Scientist: A tryptophan stands out in the largely helical site on this target, a TIGR02444 family protein from a Pseudomonadota bacterium.

The target sequence is: MNELPAHPFWGWSLEIYGRPGVEETLLDLQDRLGLDVNLLLFACWTGATGRGRLAGGEWTRLIDGTADWRANVVEPLRAIRRHLKDLGDKPGATALYETIKALELEAEHAAQLAIACMATDIGESDVAAAIQIADASANLEGCIAAAGLSLSDGDRALLISLARGCCGCPQA

The starting 70-residue minibinder is: SSTERKLERLRELVAEIERRGITTPRARRAIAWAERFLRNASPEDYDDDRFWRTLQLIIYFLEDVLAEND

Colleague: All the structures and outcomes here are computed, and none has been tested experimentally. That tryptophan is the target's Trp10, which joins Leu14, Tyr17 and Leu105 in a hydrophobic patch flanked by charged residues.

Scientist: The first trial is S2D. Is the variant predicted to lose affinity?

Colleague: No, predicted affinity is preserved. Ser2, in the binder's first helix, hydrogen-bonds to the target's Glu98. Aspartate still packs there but brings like charges together, and the binder's Asp49 and Trp52 also lose hydrogen bonds. The contacts don't explain why this costs so little. Ser2 stays.

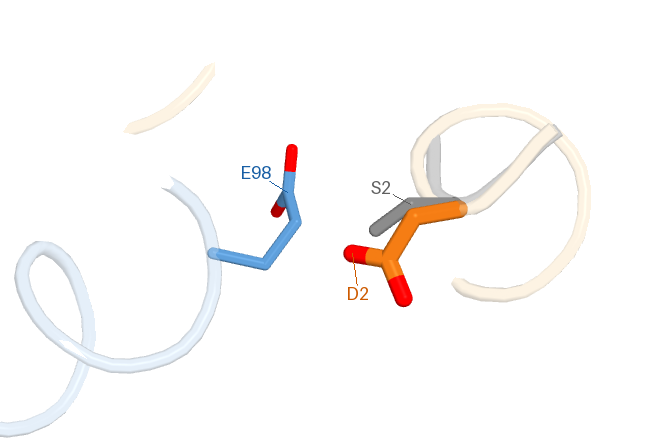
S2D beside the target's Glu98, with the old side chain gray, the new one orange and target residues blue. Dashes in these pictures mark polar contacts in a single prediction; only those that persist from model to model count as bonds in the text.

Scientist: Tell me plainly whether D64L is expected to help or harm binding.

Colleague: It helps, in the prediction, and becomes the current lead. Either residue, on the binder's third helix, only grazes the target's Gly11 and Leu14. The binder's Leu57 gains packing on Leu14, while its Arg26 loses a hydrogen bond to Gly11's backbone. Removing a charge beside a hydrophobic patch may be the benefit.

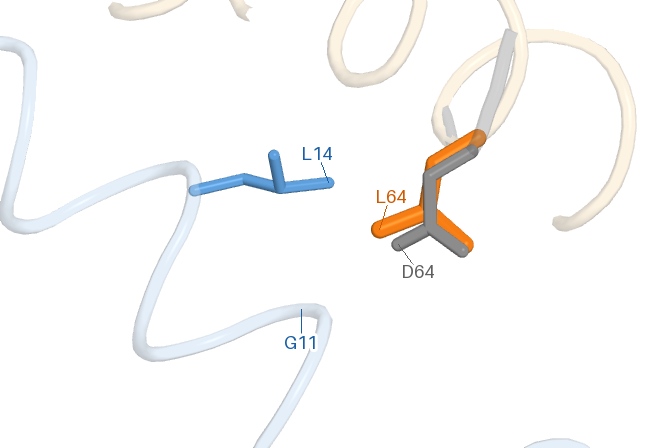
D64L with the target's Gly11 and Leu14.

Scientist: What is the expected affinity change for D49N/F61H?

Colleague: A decrease. Asp49, on the third helix, forms salt bridges with the target's Arg81 and Lys85 and hydrogen-bonds to Tyr97; neutral asparagine merely rests against Arg81. Histidine keeps Phe61's contacts with the target's Leu14 and Glu15, but is more polar. Either mutation could be responsible, and neither is kept.

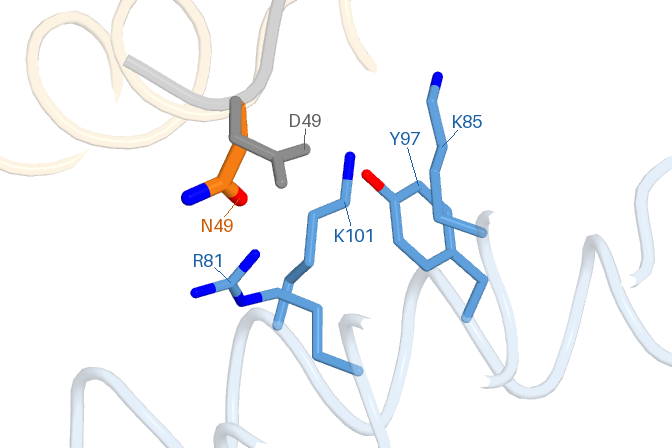
D49N among the target's Arg81, Lys85, Tyr97 and Lys101.

Scientist: Would T54R/Y60W bind any differently from the current lead?

Colleague: Yes, it is predicted to bind more strongly, and both mutations carry forward. On the third helix, arginine replaces threonine's hydrogen bond to the target's Glu23 with a salt bridge and packing. Tryptophan meets the target's Trp10, Leu14 and Leu105 as tyrosine does, but offers a broader ring. This trial can't divide the credit.

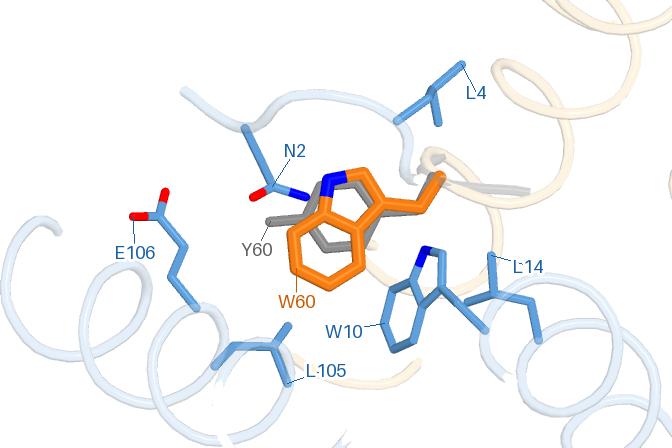
Y60W with the target's Trp10, Leu14, Leu105 and neighbors.

Scientist: What is the expected binding outcome of D47S/Q56N?

Colleague: Probably diminished binding, so the pair is dropped. In the loop before the third helix, serine makes a backbone hydrogen bond to the target's Lys85, which Asp47 only brushes. Asparagine, though shorter than Gln56, still packs on the target's Leu105. The contacts leave the decline unexplained.

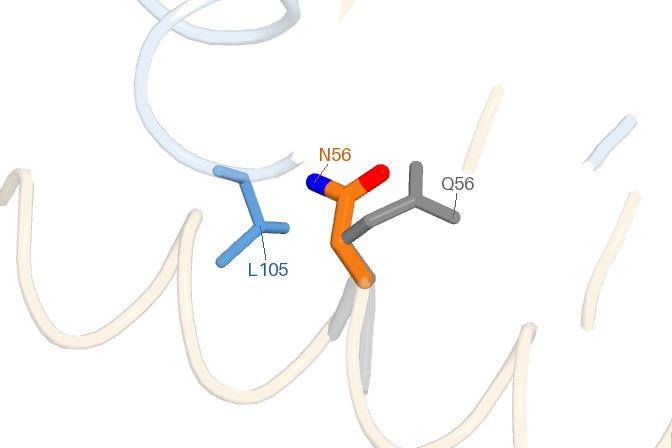
Q56N beside the target's Leu105.

Scientist: Does S2Q/D47A lose affinity in the prediction?

Colleague: No, it holds about level, and the current lead stands. Glutamine packs on the target's Glu98 without serine's hydrogen bond. Alanine, like Asp47, hardly reaches the target's Lys85. Neither original side chain looks essential.

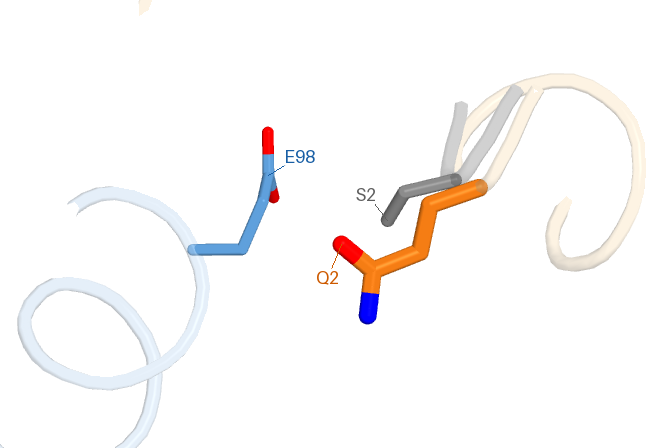
S2Q beside the target's Glu98.

Scientist: Should R29M help or harm predicted binding?

Colleague: Neither, really, and it isn't adopted. Arg29, on the second helix, trades its salt bridge with the target's Glu15 for methionine's packing on Glu15 and Pro170. The new packing may offset the lost charge pair.

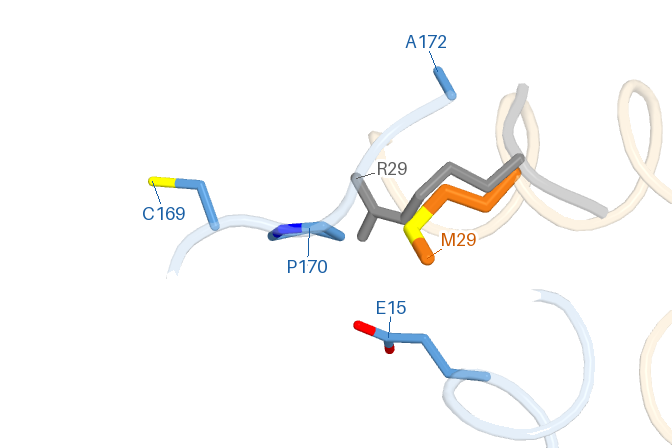
R29M near the target's Glu15, Cys169, Pro170 and Ala172.

Scientist: What affinity change is expected for W60D?

Colleague: A decrease, so Trp60 stays. Aspartate still touches the target's Leu14 but loses Trp10 and Leu105. A small, charged side chain presumably covers this hydrophobic surface poorly and is costly to remove from water.

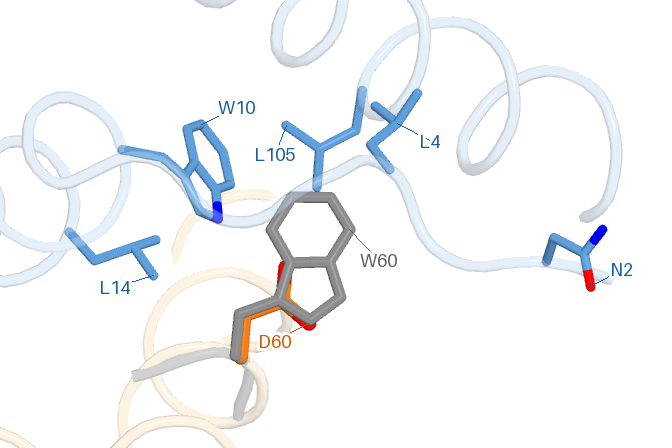
W60D with the target's Trp10, Leu14, Leu105 and neighbors.

Scientist: Would R53K/E63D change predicted binding relative to the current lead?

Colleague: Essentially no, and neither is kept. Arg53, on the third helix, packs and hydrogen-bonds with the target's Tyr17 and forms a salt bridge with Glu23. Lysine gives these up to lie against the target's Leu105. Further along, Glu63 skims the target's Leu4, and aspartate finds no stable partner. Arg53's contacts appear replaceable.

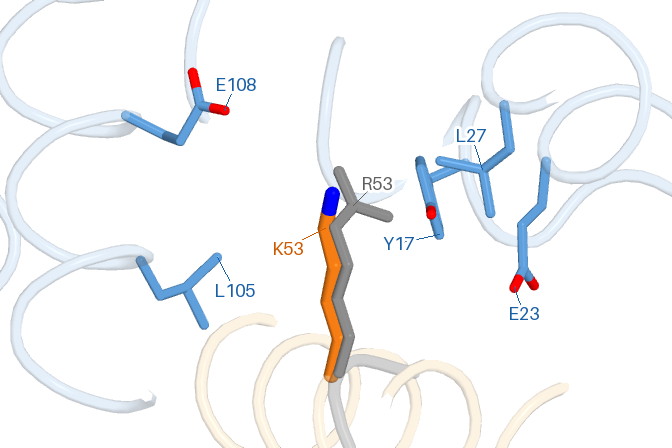
R53K with the target's Tyr17, Glu23, Leu105 and neighbors.

Scientist: What binding outcome is expected for R36P/L57I?

Colleague: Probably weaker binding, and both are discarded. Proline loses Arg36's hydrogen bond to the backbone of the target's Gly18 and may distort the second helix. Isoleucine keeps Leu57's packing on the target's Leu14 and Tyr17, though its branching suits helices less well. Proline is a plausible culprit, but it isn't isolated.

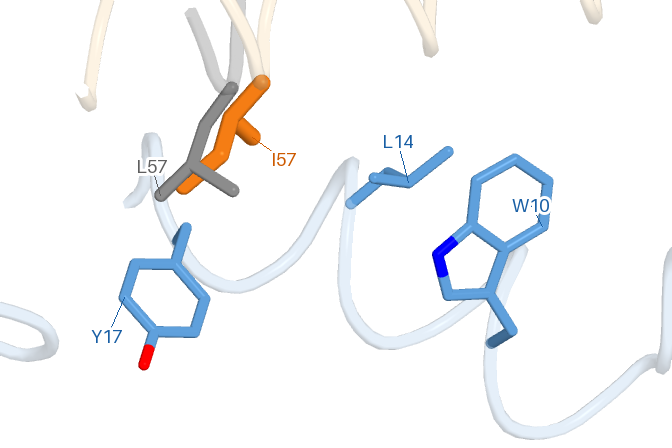
L57I with the target's Trp10, Leu14 and Tyr17.

Scientist: Is W60F/E63R predicted to lose affinity?

Colleague: Yes, predicted affinity falls, and the current lead stays. Phenylalanine touches the target's Trp10, Leu14 and Leu105, as tryptophan does, but with a smaller ring. Arg63 only grazes the target's Glu3, and the binder's Arg54 loses its packing on Glu23. Ring size may matter, though the charge reversal could contribute.

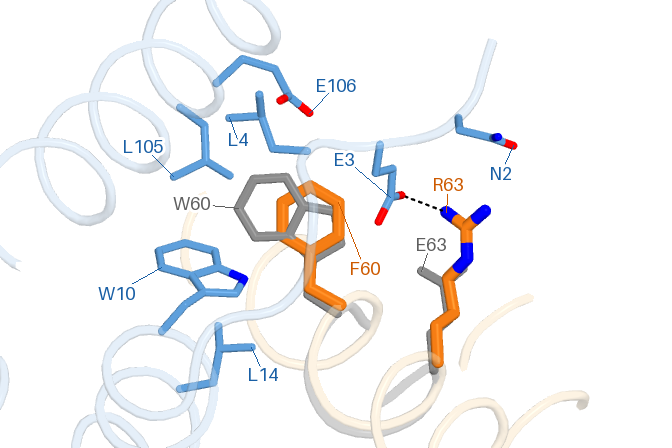
W60F/E63R with the target's Glu3, Trp10, Leu14, Leu105 and neighbors.

Scientist: Plainly, is R53Y/L57G expected to help or harm?

Colleague: It harms predicted binding greatly and is rejected. Tyr53 leaves the target's Tyr17 and Glu23, hydrogen-bonding to Arg81 and Glu104 and packing on Arg81, Lys101 and Leu105. Glycine loses Leu57's packing on the target's Leu14 and Tyr17. I suspect a cavity and a floppier helix, although tyrosine may share the blame.

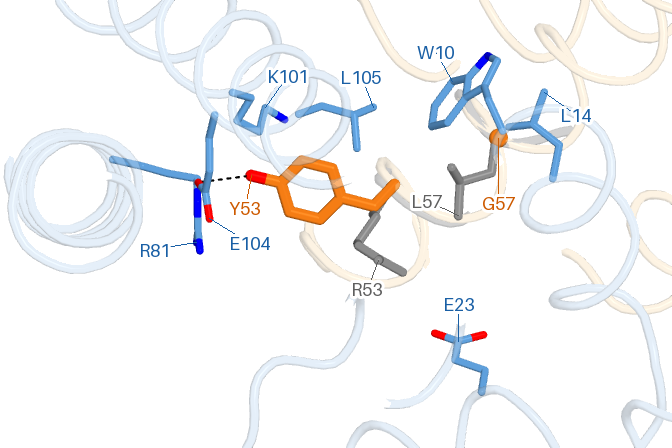
R53Y/L57G with the target's Leu14, Arg81, Glu104, Leu105 and neighbors.

Scientist: What is the expected affinity change for W33Q/F61W?

Colleague: A decrease, so neither carries forward. Trp33, on the second helix, lies against the target's Tyr17 and Gly18. Glutamine keeps Gly18 and hydrogen-bonds to Glu15's backbone, but loses Tyr17. Trp61 meets the target's Leu14 and Glu15 as phenylalanine does, while the binder's Arg26 loses its salt bridge with Glu15. Either mutation might account for the decline.

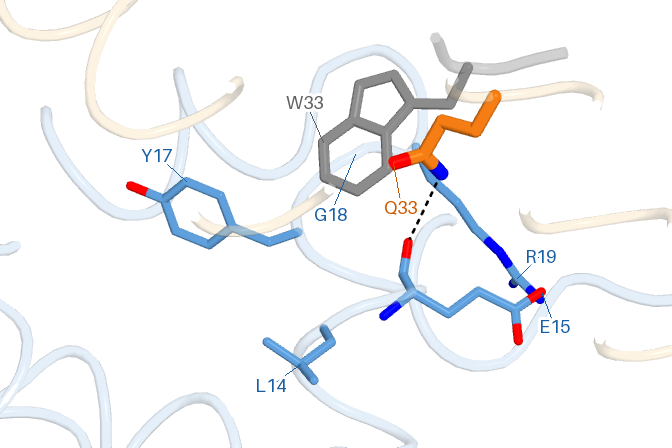
W33Q with the target's Glu15, Tyr17, Gly18 and neighbors.

Scientist: Would R54N bind any differently from the current lead?

Colleague: Yes, more weakly by prediction, so Arg54 stays. Asparagine offers the target's Glu23 a hydrogen bond in place of a salt bridge and packing. The binder's Arg50 picks up salt bridges with Glu23 and Glu24, apparently without compensating. A long, positive side chain seems to suit position 54.

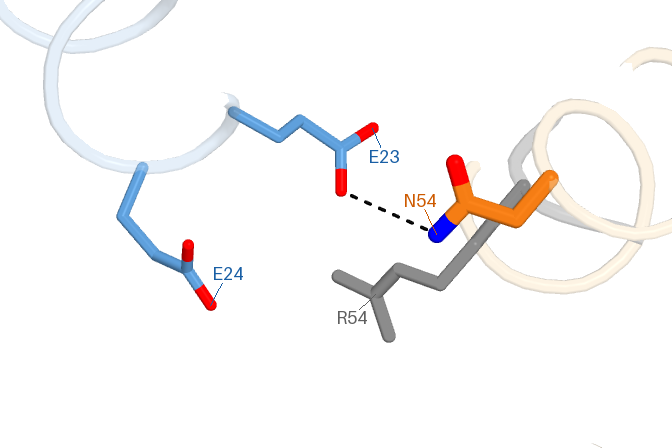
R54N beside the target's Glu23 and Glu24.

Scientist: What is the expected outcome of F61W alone?

Colleague: Probably much diminished binding, and Phe61 stays. Both rings pack on the target's Leu14 and Glu15, so the contacts don't explain the drop. Tryptophan may fit this space badly, and it could be enough to explain the decline with W33Q/F61W.

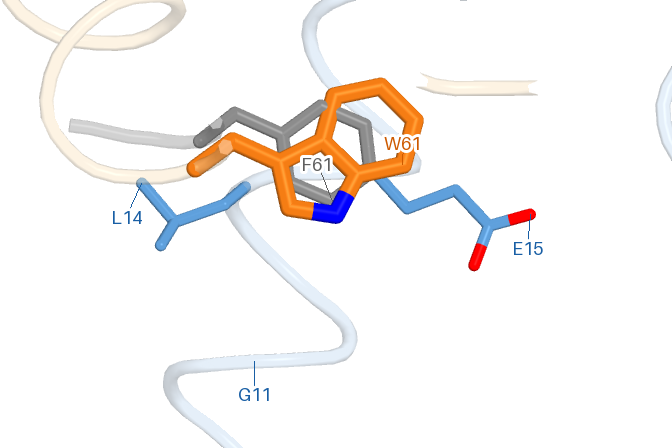
F61W with the target's Gly11, Leu14 and Glu15.

Scientist: Does R29Y/R53V lose predicted affinity?

Colleague: No, it gains predicted affinity and becomes the current lead. Tyrosine replaces Arg29's salt bridge with hydrogen bonds to the backbone of the target's Glu15 and Arg19, and packs on Glu15 and Gly18. Valine gives up Arg53's polar contacts and only brushes the target's Tyr17 and Leu105. The binder's Asp49 adds a salt bridge with Lys101. Tyrosine's fit is an appealing explanation, but neither mutation is tested alone.

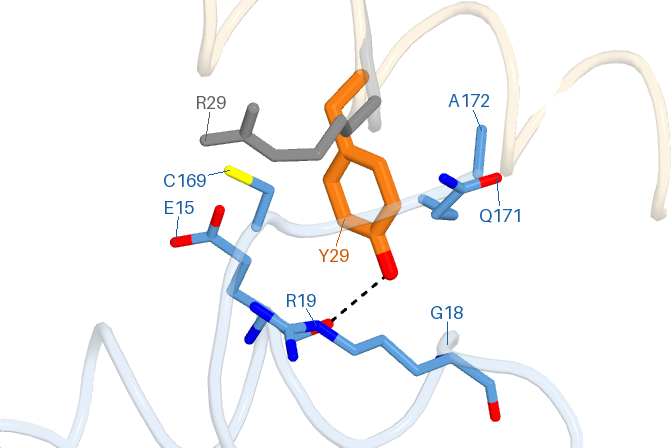
R29Y with the target's Glu15, Gly18, Arg19 and neighbors.

Scientist: Is Q56L expected to help or harm binding?

Colleague: It harms predicted binding severely and is dropped. Gln56 packs on the target's Leu105, so leucine might seem a natural match. Yet the variant can't be placed reliably on the target, leaving no trustworthy contacts to explain why.

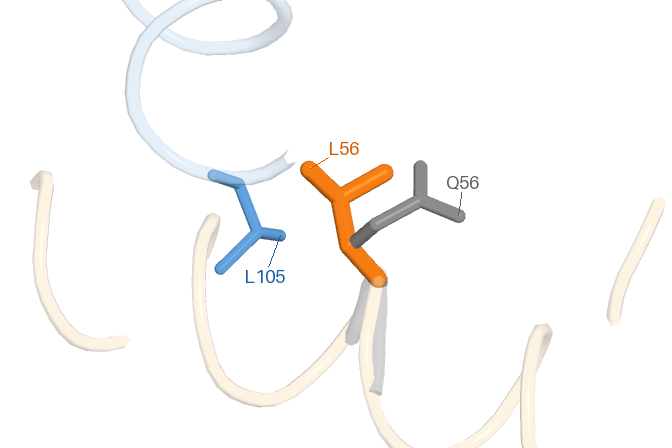
Q56L laid onto the earlier design's pose, beside the target's Leu105.

Scientist: Which design is best overall?

Colleague: The one carrying R29Y/R53V/T54R/Y60W/D64L. It is predicted to bind far better than the start, with a confidently modelled interface.

Its sequence is: SSTERKLERLRELVAEIERRGITTPRARYAIAWAERFLRNASPEDYDDDRFWVRLQLIIWFLELVLAEND

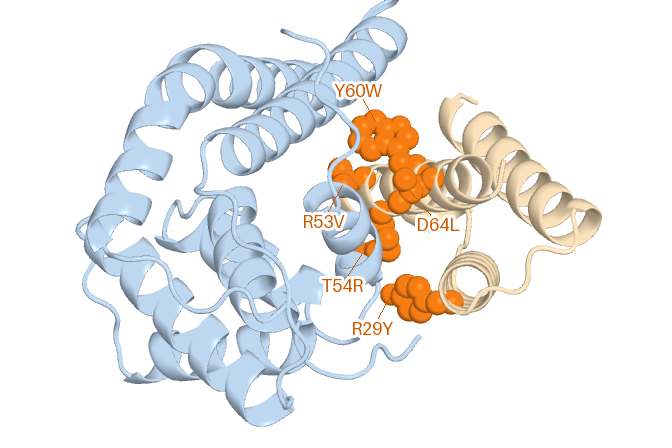
The final complex, with the target pale blue, the binder pale orange and side chains that differ from the start as orange spheres.

Scientist: So what does this target want from a binder?

Colleague: The predictions favor hydrophobic cover for the target's Trp10, Leu14, Tyr17 and Leu105, supplied by a broad ring at binder position 60, leucine at 57 and phenylalanine at 61, with leucine at 64 on the edge. The binder's Tyr29 and Trp33 lie over the target's Gly18, and its Trp52 rests on Lys101 and Ala102.

Around that core they favor complementary charges: the binder's Asp49 facing Arg81, Lys85 and Lys101, its Arg54 facing Glu23, and its Arg26 facing Glu15. Binder positions 2, 47 and 53 tolerate some variation.

They disfavor aspartate at 60, tryptophan at 61, asparagine at 54 and leucine at 56, where glutamine remains the choice. Proline at 36 and glycine at 57 also look risky, though each is seen only alongside another mutation.